Student: The target is a DUF2249 domain-containing protein from Halobacteria: MNVQVMPATTIDLRETPPPERHSKIHDSFEALSSGETLRIINDHEPKPLFYEMQAEVEAFDAANYQCEQDGPQKFVADLPKQ

The starting antibody Fv is: VH: QVQLVQSGGGVVQPGRSLKLSCLASGYSFVWLKMNWVKQRPGRGLEWIGRIEWQSGKTHYNQDFKDRFTISRDKSKNTLYLQMNSLRPEDTAVYYCARLQKREFKDWGQGTLVTVSS VL: DIQMTQSPSTLSASVGDRVTITCKASENINKHLSWYQQKPGKAPKLLIYGASTLQTGVPSRFSGSGSGTDFTLTISSLQPDDFATYYCGQSNPTSSTFGQGTKVEVK

Predicted complex (target, then binder):
Amino acid sequence: MNVQVMPATTIDLRETPPPERHSKIHDSFEALSSGETLRIINDHEPKPLFYEMQAEVEAFDAANYQCEQDGPQKFVADLPKQ
Amino acid sequence: QVQLVQSGGGVVQPGRSLKLSCLASGYSFVWLKMNWVKQRPGRGLEWIGRIEWQSGKTHYNQDFKDRFTISRDKSKNTLYLQMNSLRPEDTAVYYCARLQKREFKDWGQGTLVTVSS
Amino acid sequence: DIQMTQSPSTLSASVGDRVTITCKASENINKHLSWYQQKPGKAPKLLIYGASTLQTGVPSRFSGSGSGTDFTLTISSLQPDDFATYYCGQSNPTSSTFGQGTKVEVK
Repeated sequence: MNVQVMPATTIDLRETPPPERHSKIHDSFEALSSGETLRIINDHEPKPLFYEMQAEVEAFDAANYQCEQDGPQKFVADLPKQ
Repeated sequence: QVQLVQSGGGVVQPGRSLKLSCLASGYSFVWLKMNWVKQRPGRGLEWIGRIEWQSGKTHYNQDFKDRFTISRDKSKNTLYLQMNSLRPEDTAVYYCARLQKREFKDWGQGTLVTVSS
Repeated sequence: DIQMTQSPSTLSASVGDRVTITCKASENINKHLSWYQQKPGKAPKLLIYGASTLQTGVPSRFSGSGSGTDFTLTISSLQPDDFATYYCGQSNPTSSTFGQGTKVEVK
């Protein structure tokens, strides 16, 4: 069992209509307190999101980003806020 | 290519209003933080304020807060600066600028505003 | 708000000189300091961010150092293209401030 940060909020993007995804991620991440983590569930590793946030979001702790596959078409990514 | 293209300047009389525009292209707009910066002739850079694109949340230099309003139109990808009750000391070049994390990475070409009788 | 104080205001130099410009912040800003270059009639251009990291395309003769409140921009061997005005700046979530500028001009 890996020791992992418990997420403050979890979003399943597979259940979110595509036009709403970026806004939902933004609003959920901005609502976090420092030290909290946003967990997202997706059908692929969300590399484009990671690179976008790494480039644009000061509060994103890119060094502690994690993503694990938790089944067929299920990827769990943790986006820490610092 | 990230580009900021400005428009809307000109010569106006004291006490009048003017609205400046800044068209943004080549960005991911969800995280965008857009700013206005004033530069009087022969003077340094003075930050006016910024808007967070997604939320519309604004932050202002207190010196400008009562007369200047920053807004954006998401459908036109355009940032605005509404300047009211203009004074001769508002004569300046006005830049829009994109804050990426903590640095102003992209700048518009500047718009000259002249406030004169 | 955080005040940024540059010195000197004007600096006369010759091609080949080592040029040093300083910037002092009114409170600790860690390494969150940027340097900008501006030529007459042009928008400012980012040179250095994070106190010491060169922006893409900036010549290696430019360097930055410092942390906390005291920061330095150095041009190791001044070139003709480097005669310009330089600004330091900082940004936090609610505000941004610039130094007053340093004009580097021909001696």

How does it sit?

Tutor: Its heavy chain meets a mostly helical patch, with no light-chain contacts. Numbering sequentially along each chain, heavy-chain Val30 and Trp31 lie against target His26 and nearby residues, while CDR-H3 Arg98 and Arg102 form salt bridges with target Glu56 and Glu58. All structures and outcomes here are computed, not measured.

Student: Does predicted binding get worse or better with heavy-chain Tyr27Leu/Ser28Tyr/Val30Ile?

Tutor: Better, most likely. In CDR-H1, Ile30 keeps valine's contacts with target His22 and His26, adding Ile25 and a backbone hydrogen bond to Glu52. Tyr28 loses serine's hydrogen bond, and position 27 makes no steady contact. Fuller packing may explain the gain, though no mutation is isolated. This becomes the parent.

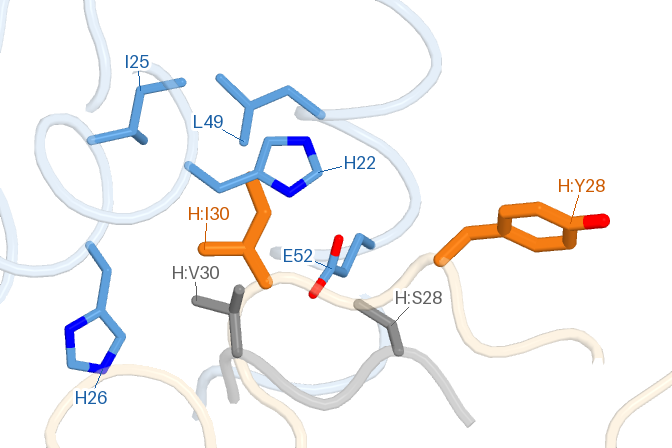
Heavy-chain Val30Ile and Ser28Tyr near target His22, Ile25, His26 and Glu52, with old side chains gray, new ones orange and the target blue. Here and below, any dashes link polar atoms that lie close in one sampled model; the text counts only contacts that most of the models share.

Student: Is heavy-chain Tyr28Leu/Lys101Glu harmful or helpful?

Tutor: Very harmful, apparently: no reliable pose is predicted. Tyr28 only grazes the target, but Lys101 hydrogen-bonds to target Gln54's backbone and lies against Glu56 and Glu58, which would probably repel a glutamate.

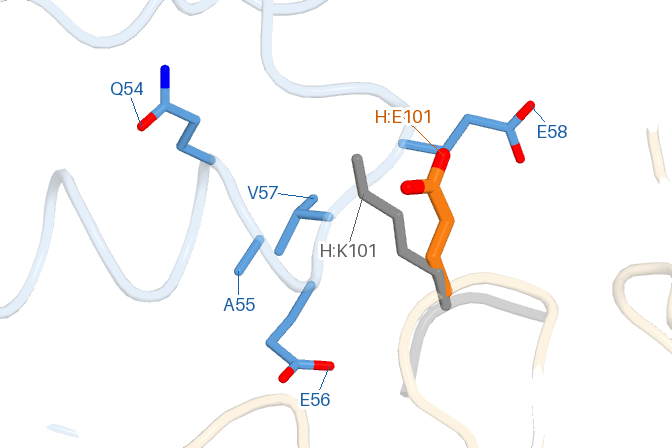
Heavy-chain Lys101Glu near target Gln54, Glu56 and Glu58.

Student: Would heavy-chain Phe29Leu/Ile30Ala be expected to bind less well than the parent?

Tutor: Yes, far less well in the prediction. Leu29 adds contact with target Glu56, but Ala30 stops packing against Ile25, His26 and Glu52. Alanine is probably too short to fill that space.

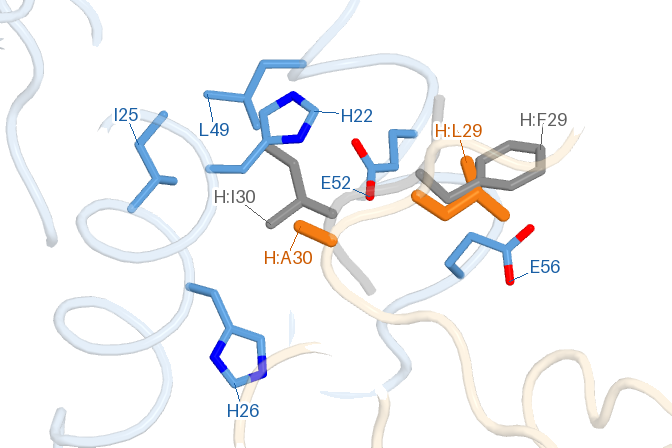
Heavy-chain Ile30Ala and Phe29Leu near target Ile25, His26, Glu52 and Glu56.

Student: Is heavy-chain Tyr28Arg/Phe29Trp predicted to strengthen or weaken binding?

Tutor: Neither; predicted binding stays about the same. Arg28 now rests on target Glu52, while Trp29 largely gives up phenylalanine's contact there, perhaps an even trade. The parent stays.

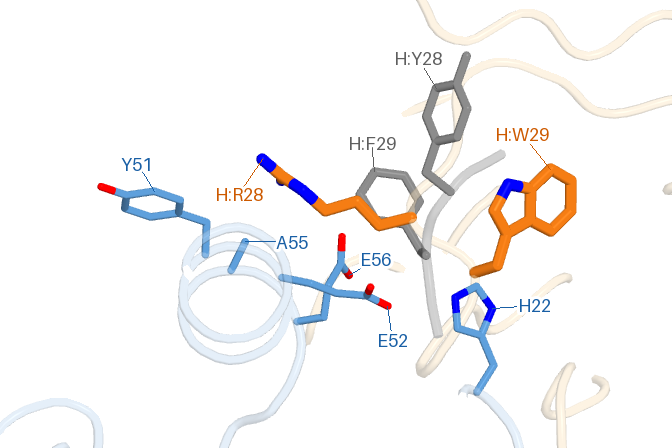
Heavy-chain Tyr28Arg and Phe29Trp near target His22 and Glu52.

Student: Would one anticipate a drop in predicted binding from heavy-chain Phe29Leu/Gln100Arg?

Tutor: No, better binding is predicted, making this the new parent. Leu29 reaches target Glu56 as well as Glu52. Arg100 only skims Glu56, where glutamine packed, but its charge may suit this acidic surface. Leucine's presence here also points to Ala30 as the earlier problem.

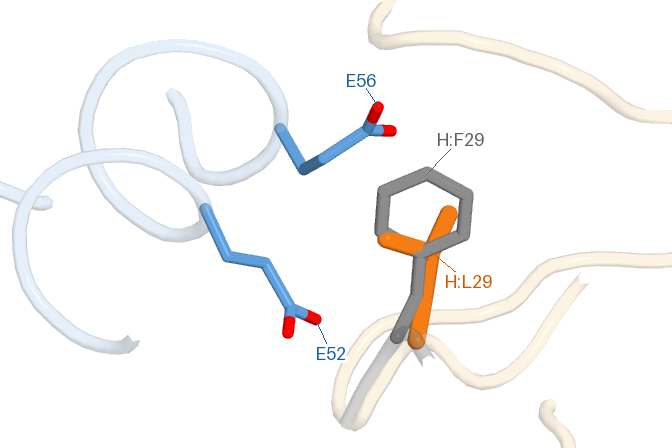
Heavy-chain Phe29Leu beside target Glu52 and Glu56.

Student: Does predicted binding get worse or better with heavy-chain Arg98Tyr/Arg102Leu?

Tutor: Much worse, most likely, with no dependable pose predicted. These arginines pair with target Glu56 and Glu58, and neutral replacements cannot form either salt bridge.

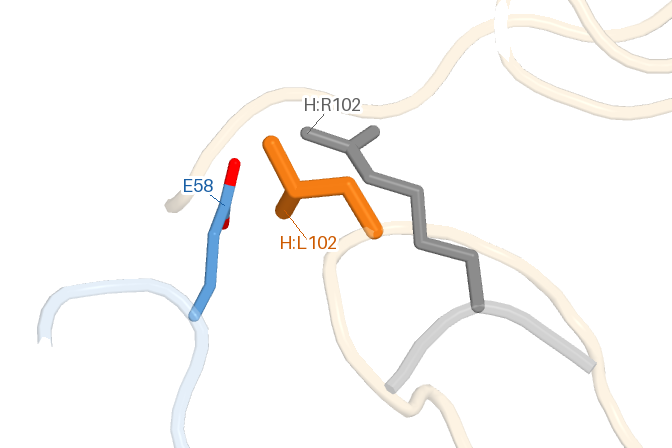
Heavy-chain Arg102Leu beside target Glu58.

Student: Is heavy-chain Leu29Phe/Ile30Val harmful or helpful?

Tutor: Very harmful, the prediction suggests; no convincing pose emerges. Leu29's contact with target Glu56 and Ile30's fuller packing may both be missed. Yet the starting design has both substitutes and does dock, so the contacts don't fully explain this.

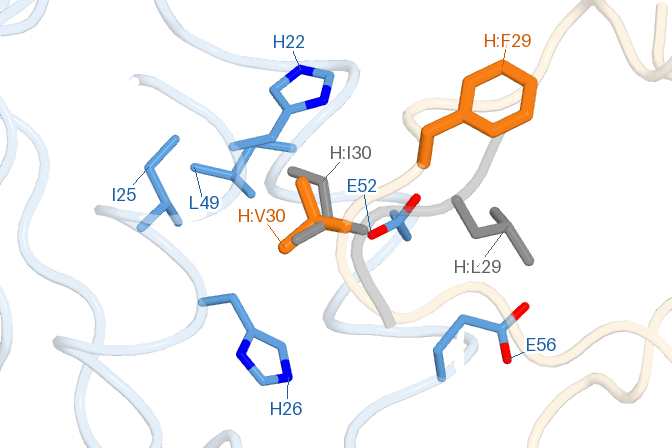
Heavy-chain Ile30Val and Leu29Phe near target His22, His26, Glu52 and Glu56.

Student: Would heavy-chain Trp31Arg/Arg98His be expected to bind less well than the parent?

Tutor: Yes, far less well by the prediction, which finds no firm placement. Trp31 covers target Ile25, His26, Phe29, Met53 and Val57, a largely hydrophobic surface ill suited to arginine. Histidine, shorter and mostly neutral, probably also forfeits Arg98's salt bridge.

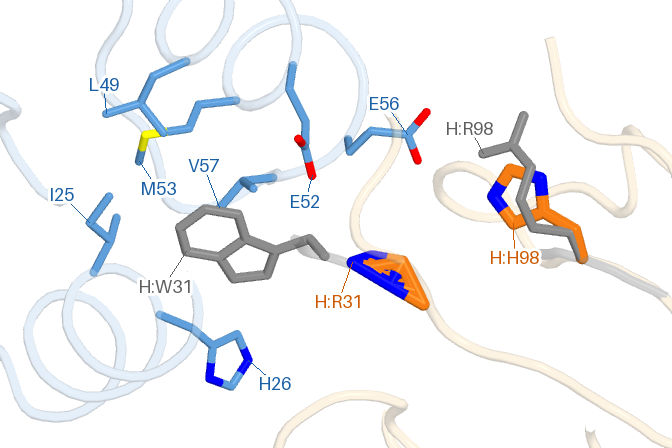
Heavy-chain Trp31Arg and Arg98His, overlaid on the parent's pose, near target Ile25, Met53, Glu56 and Val57.

Student: Is heavy-chain Leu29Met/Trp31Tyr predicted to strengthen or weaken binding?

Tutor: Predicted to weaken it greatly, leaving no trustworthy pose. Tyrosine may put a hydroxyl against the greasy surface Trp31 covers, or flexible methionine may sit less snugly on target Glu52 and Glu56.

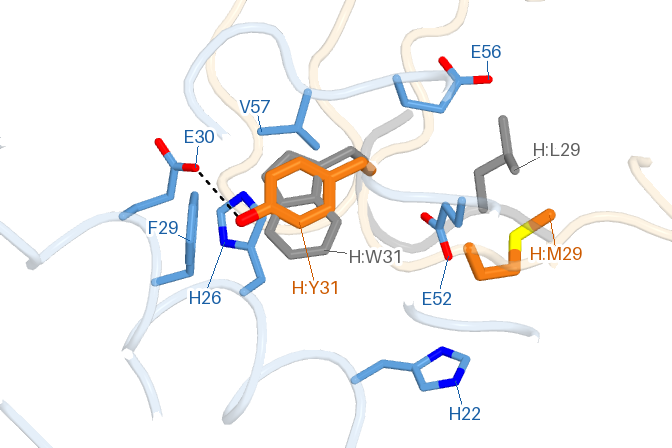
Heavy-chain Trp31Tyr and Leu29Met near target His26, Phe29, Glu52 and Glu56.

Student: Would one anticipate a drop in predicted binding from heavy-chain Leu29Phe/Gln54Lys?

Tutor: Yes, a large one, and the predicted pose is uncertain. In CDR-H2, Gln54 rests on target His26, where a positive charge may be unwelcome. Undoing Leu29 could also be responsible.

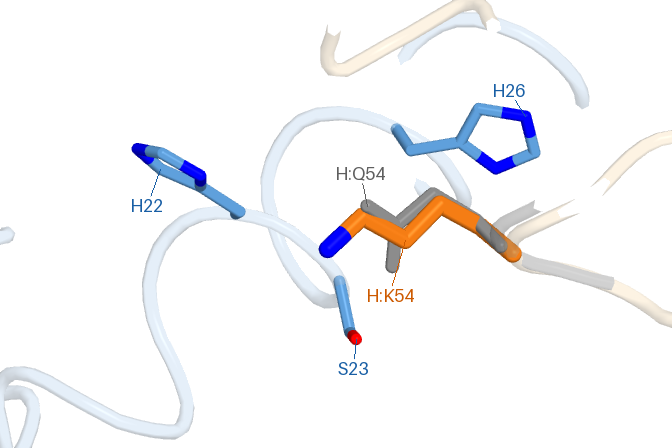
Heavy-chain Gln54Lys near target His22, Ser23 and His26.

Student: Does predicted binding get worse or better with heavy-chain Leu29Arg/Arg102Ile?

Tutor: Much worse, most likely. Arg29 gains a salt bridge to target Glu56, but Ile102 loses the one to Glu58 and hardly reaches it. Another bridge to Glu56, already paired with heavy-chain Arg98, seemingly cannot compensate.

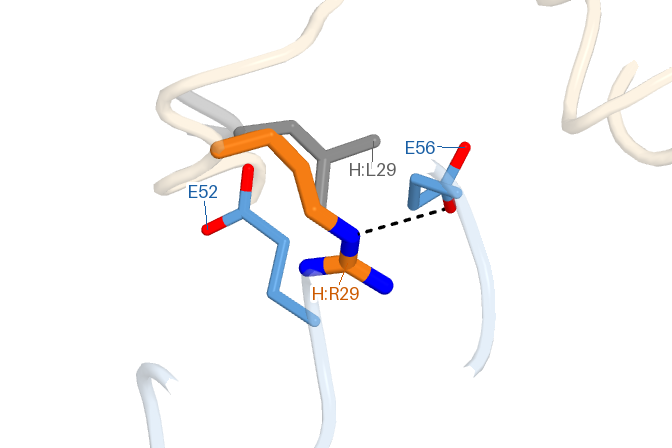
Heavy-chain Leu29Arg beside target Glu52 and Glu56.

Student: Is heavy-chain Ile30Tyr/Arg98His/Arg100Tyr harmful or helpful?

Tutor: Very harmful, apparently, with no credible pose predicted. Tyrosine may crowd Ile30's place between target His22, His26 and Glu52, while two positive charges near Glu56 disappear.

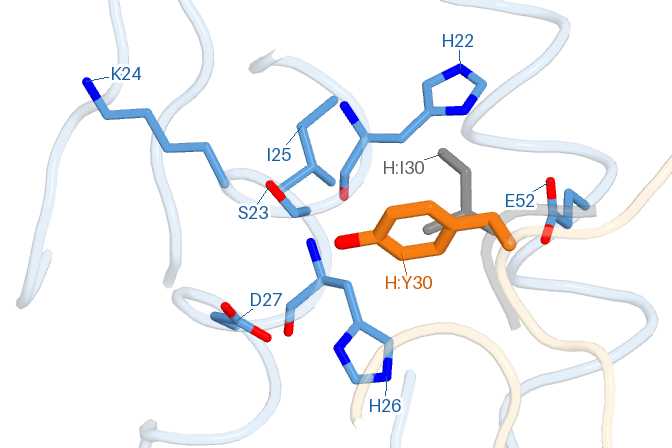
Heavy-chain Ile30Tyr, overlaid on the parent's pose, near target His22, His26 and Glu52.

Student: Would heavy-chain Gln54His/Arg100Gln be expected to bind less well than the parent?

Tutor: No, it is expected to bind about as well. His54 keeps contact with target His26 and adds Ser23, while Gln100 hydrogen-bonds to Glu56. Arginine therefore seems optional at 100, though the parent keeps it.

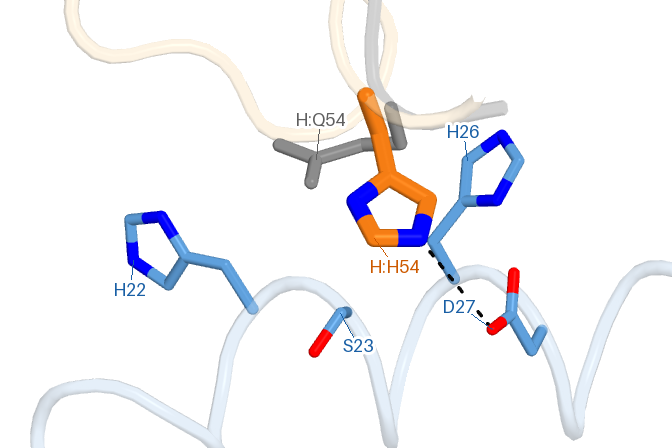
Heavy-chain Gln54His near target Ser23 and His26.

Student: Is heavy-chain Tyr28Ala/Gln54Lys/Lys101Arg predicted to strengthen or weaken binding?

Tutor: Predicted to weaken it sharply, with no settled pose. Tyr28 has little contact to lose. Arginine keeps Lys101's charge but may fit poorly against target Gln54's backbone. Lys54 is again suspect, though never tested alone.

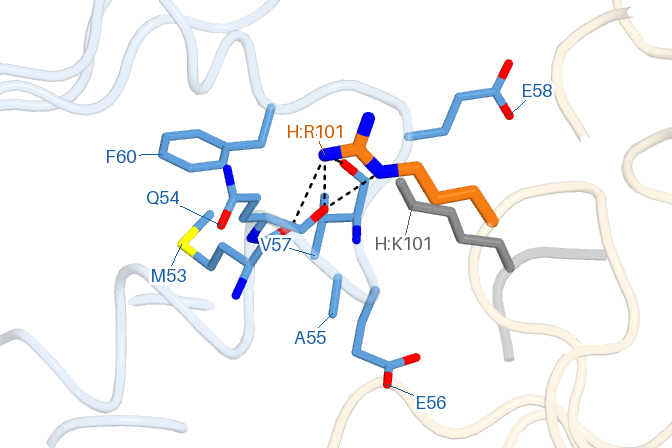
Heavy-chain Lys101Arg near target Gln54, Glu56 and Glu58.

Student: Would one anticipate a drop in predicted binding from heavy-chain Tyr28Phe/Trp31Phe?

Tutor: No, comparable binding is expected, and the parent stays. Phe28 remains peripheral. Phe31 covers the same hydrophobic surface as tryptophan, losing only the hydrogen bond to target Glu30, so ring packing seems to matter more than that bond.

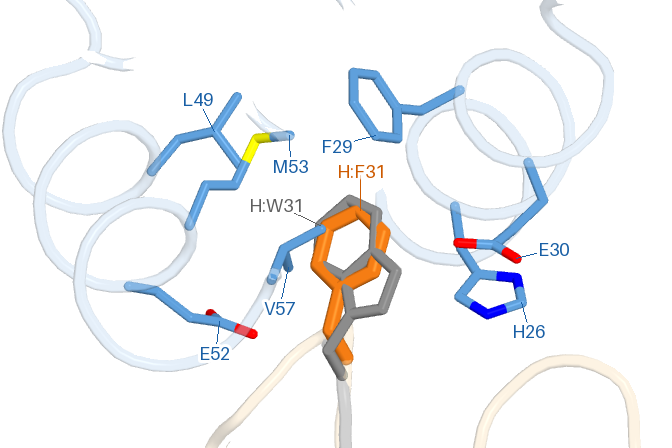
Heavy-chain Trp31Phe near target His26, Phe29, Glu30, Met53 and Val57.

Student: Does predicted binding get worse or better with heavy-chain Ser55Asn/Glu103Tyr?

Tutor: Better, most likely, so both carry forward. Asn55 brushes target Asp27 as well as His26, and position 103 makes no steady contact before or after. Elsewhere, heavy-chain Gln54 and Lys74 gain hydrogen bonds to target Ser23, and Arg100 settles onto Glu56. Removing a negative charge near an acidic target may help, but any such effect is indirect.

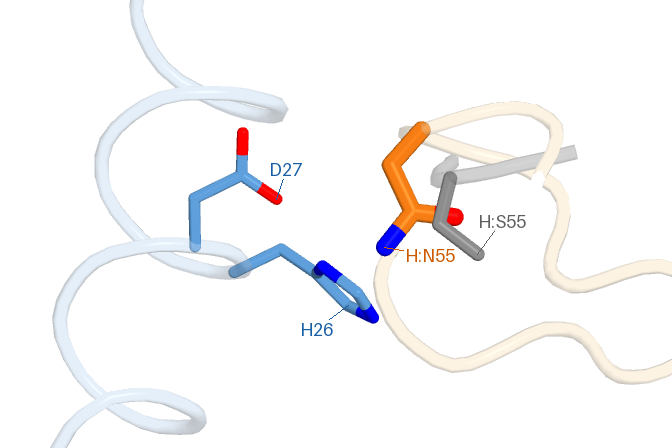
Heavy-chain Ser55Asn beside target His26 and Asp27.

Student: Is heavy-chain Ile30Gly/Trp31Phe harmful or helpful?

Tutor: Very harmful, apparently; no reliable pose is predicted. Since Phe31 is tolerated in the earlier variant, suspicion falls on glycine, which removes Ile30's side-chain packing against target His22, His26 and Glu52 and may loosen the loop.

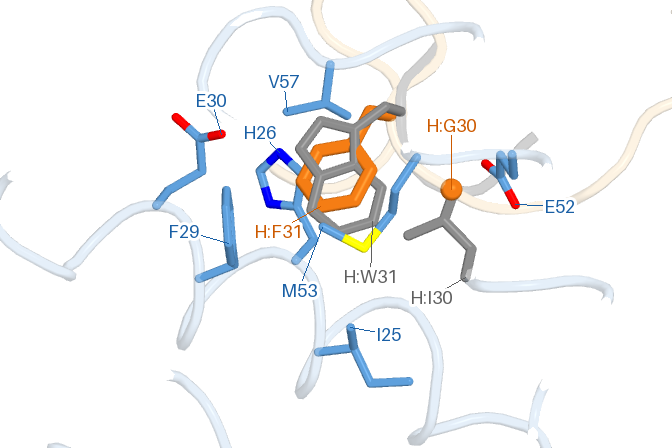
Heavy-chain Trp31Phe and Ile30Gly near target Ile25, His26, Phe29 and Glu52.

Student: Which design is best overall?

Tutor: The one carrying heavy-chain Tyr27Leu/Ser28Tyr/Phe29Leu/Val30Ile/Ser55Asn/Gln100Arg/Glu103Tyr. It is predicted to bind far better than the start, with a confidently modelled interface: VH: QVQLVQSGGGVVQPGRSLKLSCLASGLYLIWLKMNWVKQRPGRGLEWIGRIEWQNGKTHYNQDFKDRFTISRDKSKNTLYLQMNSLRPEDTAVYYCARLRKRYFKDWGQGTLVTVSS VL: DIQMTQSPSTLSASVGDRVTITCKASENINKHLSWYQQKPGKAPKLLIYGASTLQTGVPSRFSGSGSGTDFTLTISSLQPDDFATYYCGQSNPTSSTFGQGTKVEVK

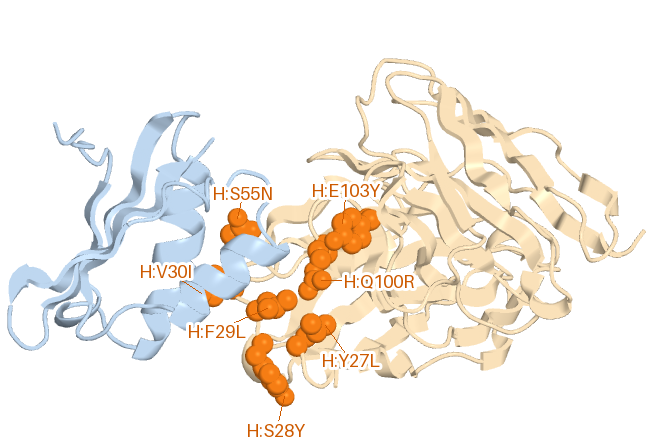
The final complex, target pale blue and binder pale orange, with side chains that differ from the start as orange spheres.

Student: What does this target want from a binder?

Tutor: The predictions favor hydrophobic packing from heavy-chain CDR-H1: leucine at 29 against target Glu52 and Glu56, isoleucine at 30 against His22 and His26, and tryptophan or phenylalanine at 31 over Ile25, Phe29, Met53 and Val57. They also favor a positive CDR-H3, with Arg98, Lys101 and Arg102 facing target Glu56 and Glu58. In the final design Arg100 bridges to Glu56 too, though glutamine can serve.

Heavy-chain 54 suits glutamine or histidine, and 28 seems permissive. Because mutations always come in groups, the warnings are inferences: avoid shrinking or greatly enlarging heavy-chain 30, arginine or tyrosine at 31, lysine at 54, and replacing the basic residues at 98, 101 and 102.